User: A tryptophan on a beta strand marks the site on this target, a tautomerase from Gammaproteobacteria.

The target sequence is: MPLYTVTTRKSLPDQKREELANLIMNVHCGLTGAPETFVNVMYWENAPLNSGIAINVLGTVRKGRTPDMNQTLQNEMAAKISDLLLLSAGEIEMSLFEMPAQWIMEGGEVLPEPGEEAFCEWLQKGHAE

The starting minibinder is: DIAEQLRKVQRAILSVHQILKAGDDDFTEELEEFLKELLRLQWRLFQRYKPKNRRYVDLDTEQ

How do they fit together?

Advisor: Every structure and effect here is predicted, with no binding measurements involved. Two binder helices lie across the target's sheet, the first reaching that tryptophan, W44, and the second reaching target W103. The binder's tail pairs with the target backbone at V41 and Y43. Each trial mutates the best binder so far, the parent sequence.

User: The first trial is R48->K, at a position with no steady target contact. How does predicted binding compare with the start?

Advisor: It is comparable, so the parent sequence stays. Lysine keeps the charge and likewise finds no lasting partner.

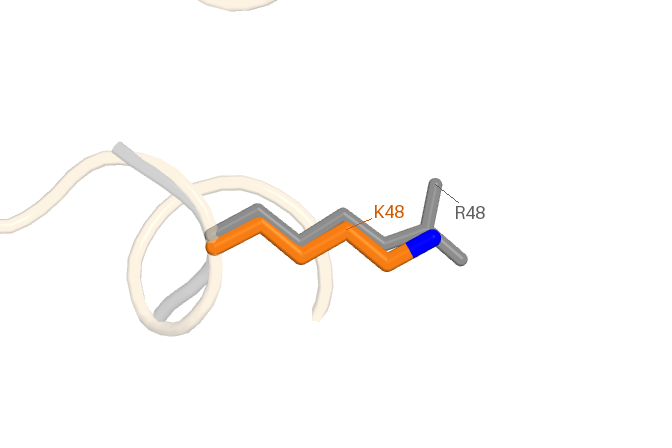
R48->K is shown with the old side chain gray and the new orange; target residues, blue in close-ups, are too distant to appear here. The close-ups each come from a single predicted structure, whose polar contacts are dashed; a bond that most other predictions lack is treated as absent in the text.

User: Next come Q18->Y, K36->M and L59->I. On the target, the glutamine touches L49 and N50, the lysine W103, and the leucine M42. Is the predicted effect on affinity positive, negative or null?

Advisor: Positive, and all three are carried forward. Binder Y18 adds a hydrogen bond to target E93, and M36 reaches target F97 as well as W103. Binder I59 adds target W44 and a backbone hydrogen bond with target Y43. Fuller hydrophobic packing and longer strand pairing may both help, though no mutation is isolated.

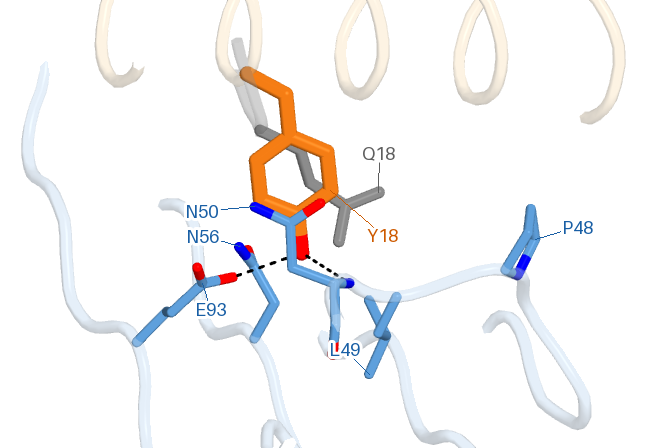
Q18->Y is shown with target L49, N50 and E93.

User: Binder I13 grazes target L58, K21 forms a salt bridge with target E93, and F46 rests on target L3, N40 and M42. Would I13->M, K21->H and F46->L make a stronger or weaker candidate?

Advisor: Weaker, the predictions suggest. Binder M13 and H21 only brush the target, the salt bridge disappears, and L46 falls short of target M42. Either loss could contribute.

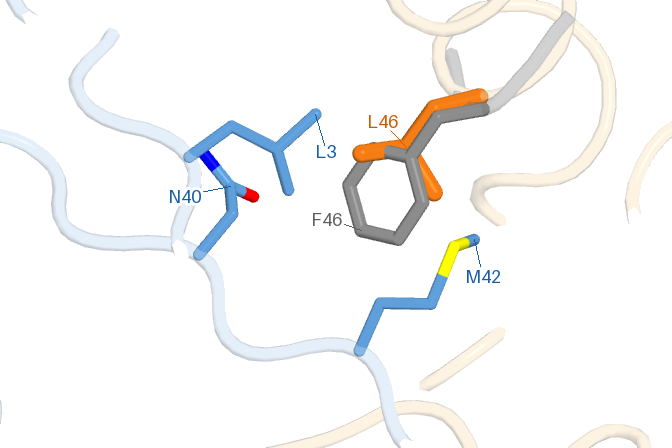
F46->L is shown with target L3, N40 and M42.

User: Binder Y18 touches target L49 and hydrogen-bonds to target E93 and the N50 backbone. Following Y18->F, how does binding compare?

Advisor: It is predicted to be similar, and tyrosine stays. Phenylalanine loses both hydrogen bonds but still lies against target N50, suggesting the hydroxyl is dispensable.

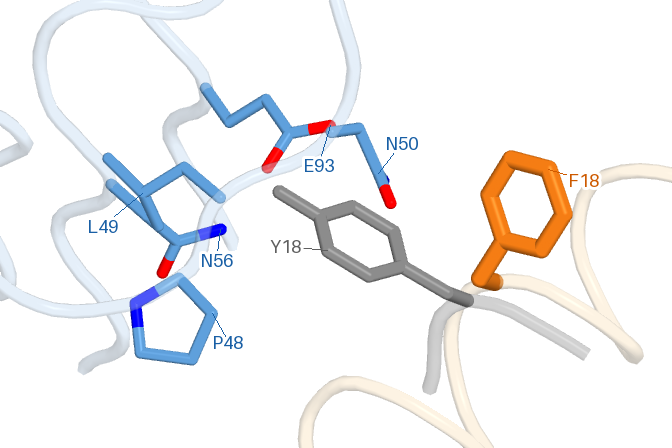
Y18->F is shown with target L49, N50 and E93.

User: Binder R11 touches target W44, R44 skims target E106 and G107, and F46 covers target L3, N40 and M42. What effect do R11->A, R44->Y and F46->Y have on computed affinity?

Advisor: A positive one, and all three enter the parent sequence. Binder A11 still touches target W44, while Y44 remains peripheral. Binder Y46 keeps the ring's packing and adds a hydrogen bond to target N40. Elsewhere, binder Q10 bonds to target T7, and R48 to the target G107 backbone. These polar contacts plausibly help, but the credit belongs to the set.

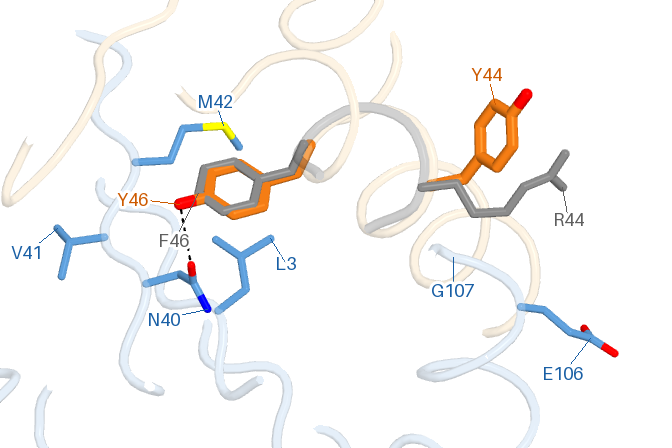
F46->Y and R44->Y are shown with target L3, N40, M42 and G107.

User: Binder L39 sits against target F97, Y44 grazes target G107, and D60 bonds to the target E45 backbone. Would L39->R, Y44->Q and D60->Y strengthen or weaken the candidate?

Advisor: They are predicted to weaken it. Binder R39 hydrogen-bonds to target T5, T60 and the L58 backbone, which may not repay placing a charge among hydrophobic side chains. Binder Y60 loses target E45, while Q44 stays marginal.

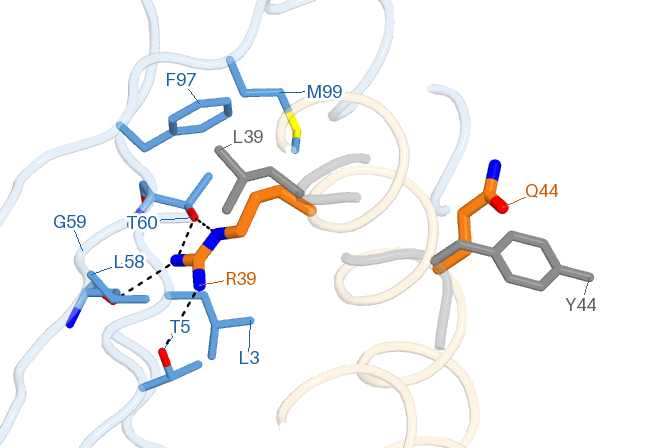
L39->R and Y44->Q are shown with target T5, L58, T60 and F97.

User: Binder E37 hardly reaches target W103. After E37->R, how does the binder compare with the parent sequence?

Advisor: It is expected to bind comparably, so the mutation is dropped. Arginine makes no steady contact, which probably explains why reversing the charge matters little.

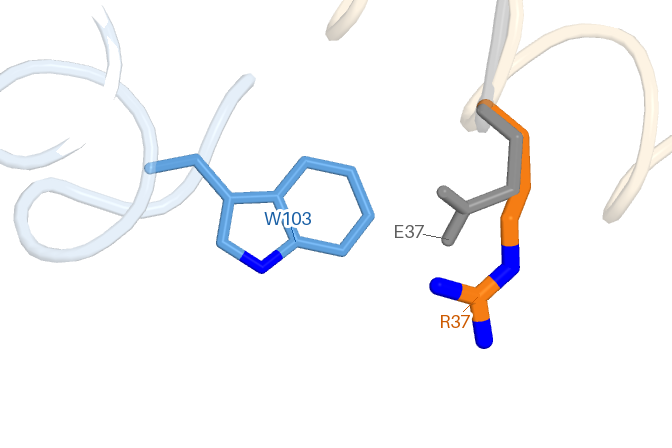
E37->R is shown with target W103.

User: Binder R7 leans on target W44, I13 brushes target L58, and K21 pairs with target E93. Is the modelled effect of R7->E, I13->L and K21->I positive, negative or null?

Advisor: Negative. Binder E7 keeps target W44 and even hydrogen-bonds to it, but L13 and I21 have no stable partners. The missing salt bridge is one plausible cause.

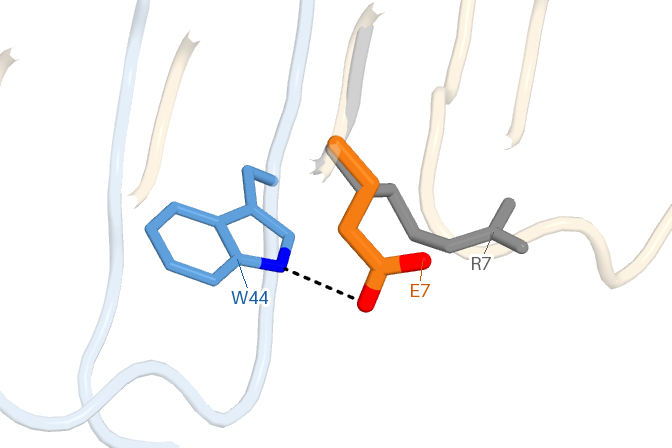
R7->E is shown with target W44, the old binder laid onto the new pose.

User: Binder L6 touches target M42, R40 meets target W103 and E106, and I59 lies along target M42, Y43 and W44. Would L6->M, R40->F and I59->H give a stronger or weaker candidate?

Advisor: Far weaker, by prediction, and the pose shifts. Binder M6 keeps target M42. Binder F40 reaches target F119 but gives up the salt bridge to target E106, and H59 loses both packing and backbone pairing. Loosening two separate anchors may explain the large drop.

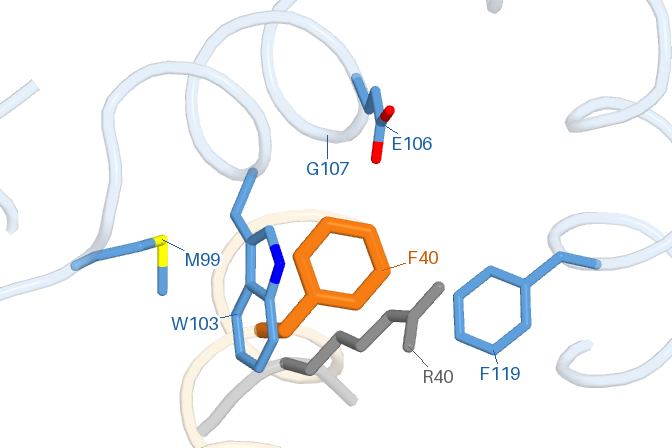
R40->F is shown with target W103, E106, G107 and F119.

User: Binder R7 and I59 both touch target W44, and K21 pairs with target E93. Following R7->W, K21->F and I59->Y, how does binding compare?

Advisor: It is predicted to be much worse. The binder moves, and none of the new aromatic rings finds a steady contact. They may be too bulky around target W44, and phenylalanine cannot replace lysine's charge.

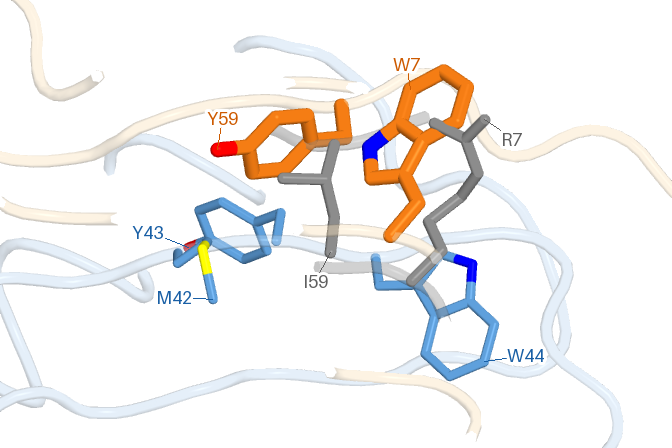
I59->Y and R7->W are shown with target M42, Y43 and W44.

User: Binder Y18 touches target N50, and L39 target F97. Binder W43 nestles among target M1, L3, M99 and I104, bonding to the I104 backbone. What effect do Y18->S, L39->F and W43->F have on predicted affinity?

Advisor: A negative one. Binder S18 hydrogen-bonds to target N50 and F39 packs more widely, but F43 loses target M1 and the backbone bond. Phenylalanine lacks tryptophan's reach and ring NH, which may outweigh those gains.

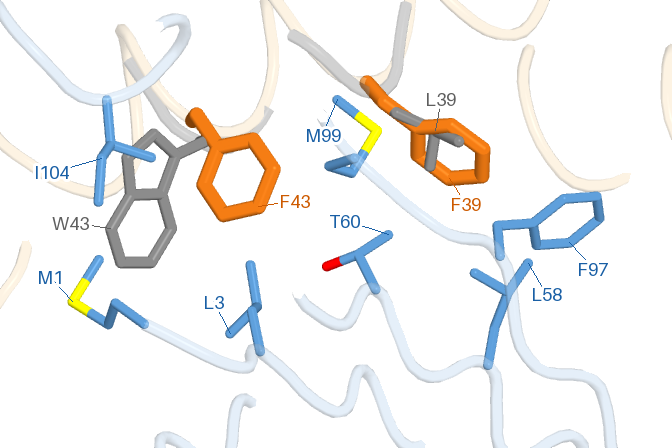
W43->F and L39->F are shown with target L3, T60, F97, M99 and I104.

User: Binder A11 touches target W44, H17 touches target F97, and W43 fills that same pocket. Would A11->I, H17->V and W43->Y be stronger or weaker?

Advisor: Weaker, as modelled. Binder I11 and V17 keep those partners, but the tyrosine holds only target L3 and M99. This again suggests the pocket suits tryptophan, although binder K21 also loses its salt bridge.

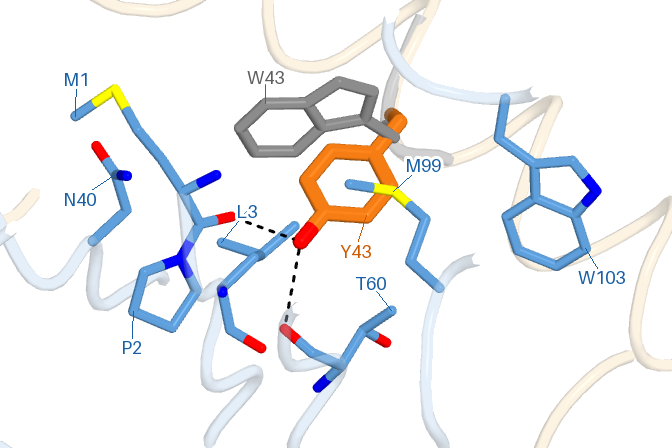
W43->Y is shown with target M1, L3 and M99.

User: Binder K21 and D58 form salt bridges with target E93 and R17 respectively, while Q47 skims target G107 through E109. After K21->I, Q47->E and D58->A, how does binding compare?

Advisor: It is computed to be far worse. Both bridges vanish, binder E47 brushes acidic target E106, and binder W43 loses its hydrogen bond. Poorer charge matching is a likely contributor.

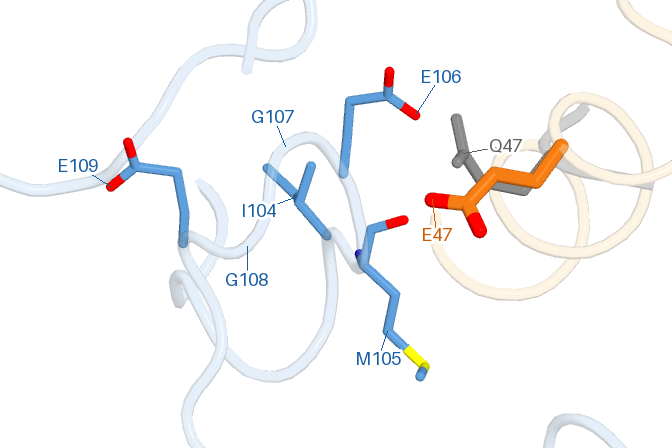
Q47->E is shown with target I104 through E109.

User: Binder M36 rests on target W103, Y46 bonds to target N40, and D60 to the target E45 backbone. Is the predicted effect of M36->Y, Y46->E and D60->R positive, negative or null?

Advisor: Strongly negative. Binder Y36 touches target F97 and W103, and R60 pairs with target E45 but approaches positive target R17. Binder E46 loses the hydrogen bond and puts a charge against hydrophobic target L3 and M42, which is probably costly.

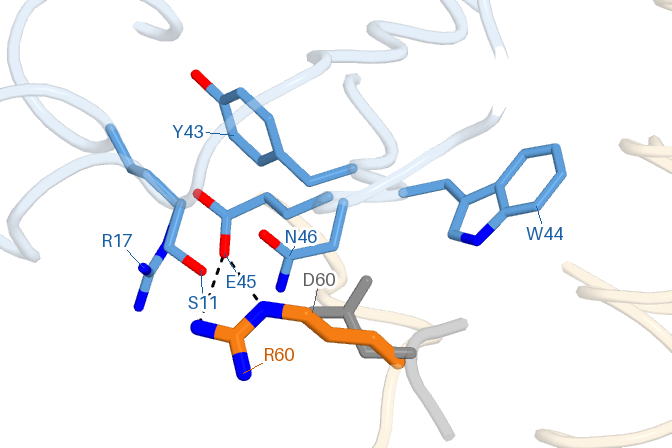
D60->R is shown with target R17, Y43, W44 and E45.

User: Binder I13 grazes target L58, Y18 meets target N50, and I59 spans target M42 and W44. Would I13->M, Y18->G and I59->L make a stronger or weaker candidate?

Advisor: Weaker, it seems from the prediction. Binder M13 settles onto target L58, but G18 has no steady contact, and L59 loses target W44 despite keeping its backbone pairing. Glycine may also destabilize the helix.

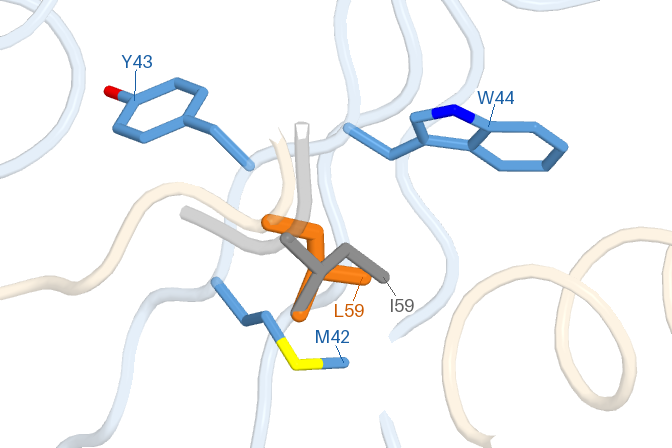
I59->L is shown with target M42, Y43 and W44.

User: Binder R7 lies on target W44, while I13 and K50 only brush target L58 and N40 respectively. Following R7->K, I13->V and K50->E, how does binding compare?

Advisor: It is expected to be much worse. Binder K7 and V13 keep similar contacts, E50 has no steady partner, and binder Q42 loses its hydrogen bond to target T5. These modest changes do not explain so large a drop.

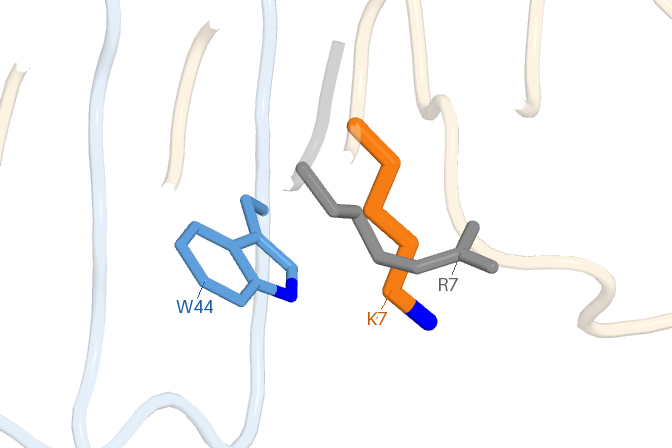
R7->K is shown with target W44.

User: Binder M36 lies against target W103. What effect does M36->R alone have on modelled affinity?

Advisor: A negative one. Arginine leaves target W103 and merely grazes target M99, while binder W43 and R48 lose their bonds to the target backbone. This aromatic patch seems to suit a flexible, uncharged side chain.

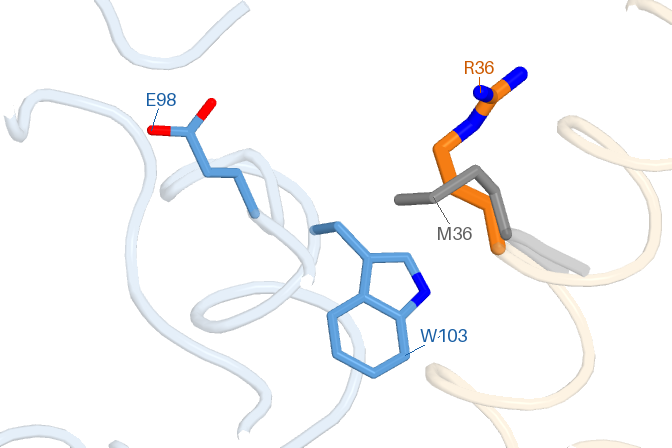
M36->R is shown with target E98 and W103.

User: Binder D60 bonds to the backbone of target E45, close to that residue's acidic side chain. Would D60->N be stronger or weaker?

Advisor: Stronger, by prediction, and it joins the parent sequence. Asparagine keeps the backbone bond and adds one to the target E45 side chain. It likely replaces charge repulsion with a hydrogen bond while preserving shape.

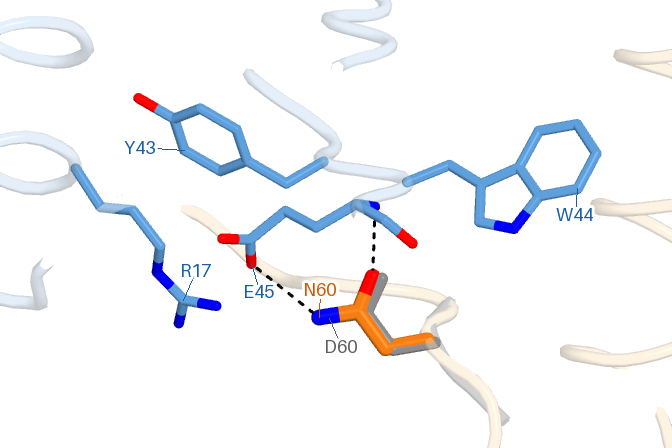
D60->N is shown with target R17, Y43, W44 and E45.

User: Binder I2 has no lasting target contact. After I2->L, how does binding compare?

Advisor: It is predicted to be about the same, so isoleucine stays. Leucine also remains off the interface.

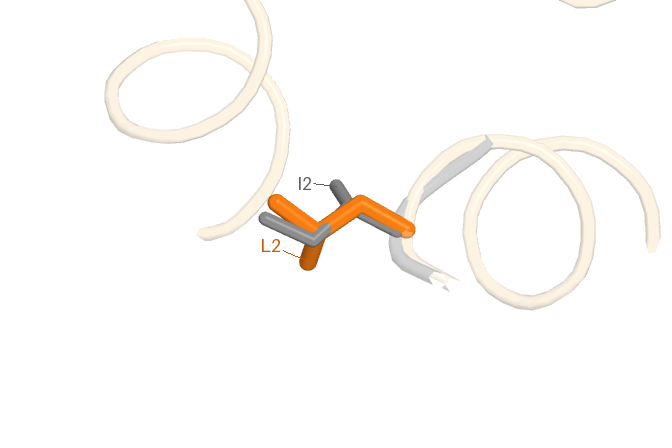
I2->L is shown with no target residue near enough to draw.

User: Which design is best overall?

Advisor: The one carrying R11->A, Q18->Y, K36->M, R44->Y, F46->Y, L59->I and D60->N. It is predicted to bind far better than the start, with a confidently modelled interface.

Its sequence is: DIAEQLRKVQAAILSVHYILKAGDDDFTEELEEFLMELLRLQWYLYQRYKPKNRRYVDINTEQ

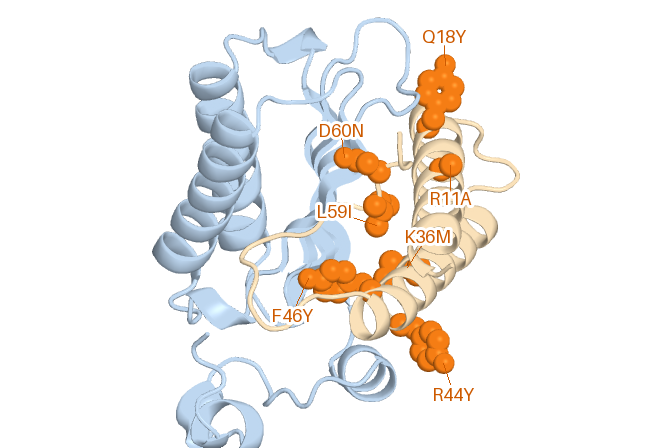
The final complex shows the target in pale blue and the binder in pale orange, with side chains changed from the start as orange spheres.

User: What does this target want from a binder?

Advisor: On the binder's second helix, the predictions favor tryptophan at 43 for the pocket beside target I104, methionine at 36 against target W103, leucine at 39 against target F97, and tyrosine at 46 reaching target N40. On the first, they favor an aromatic ring at 18 by target N50. In the tail, they favor backbone pairing through 57 and 59, isoleucine at 59 over target M42 and W44, and a neutral amide at 60 beside target E45. Binder K21, R40 and D58 supply charges opposite to target E93, E106 and R17.

They disfavor removing those salt bridges, shrinking binder W43, placing charges at binder 36, 39 or 46, and putting rings at binder 59. The evidence is most direct at 36 and 60, where single mutations change the outcome; most other preferences are inferred from mutations made together.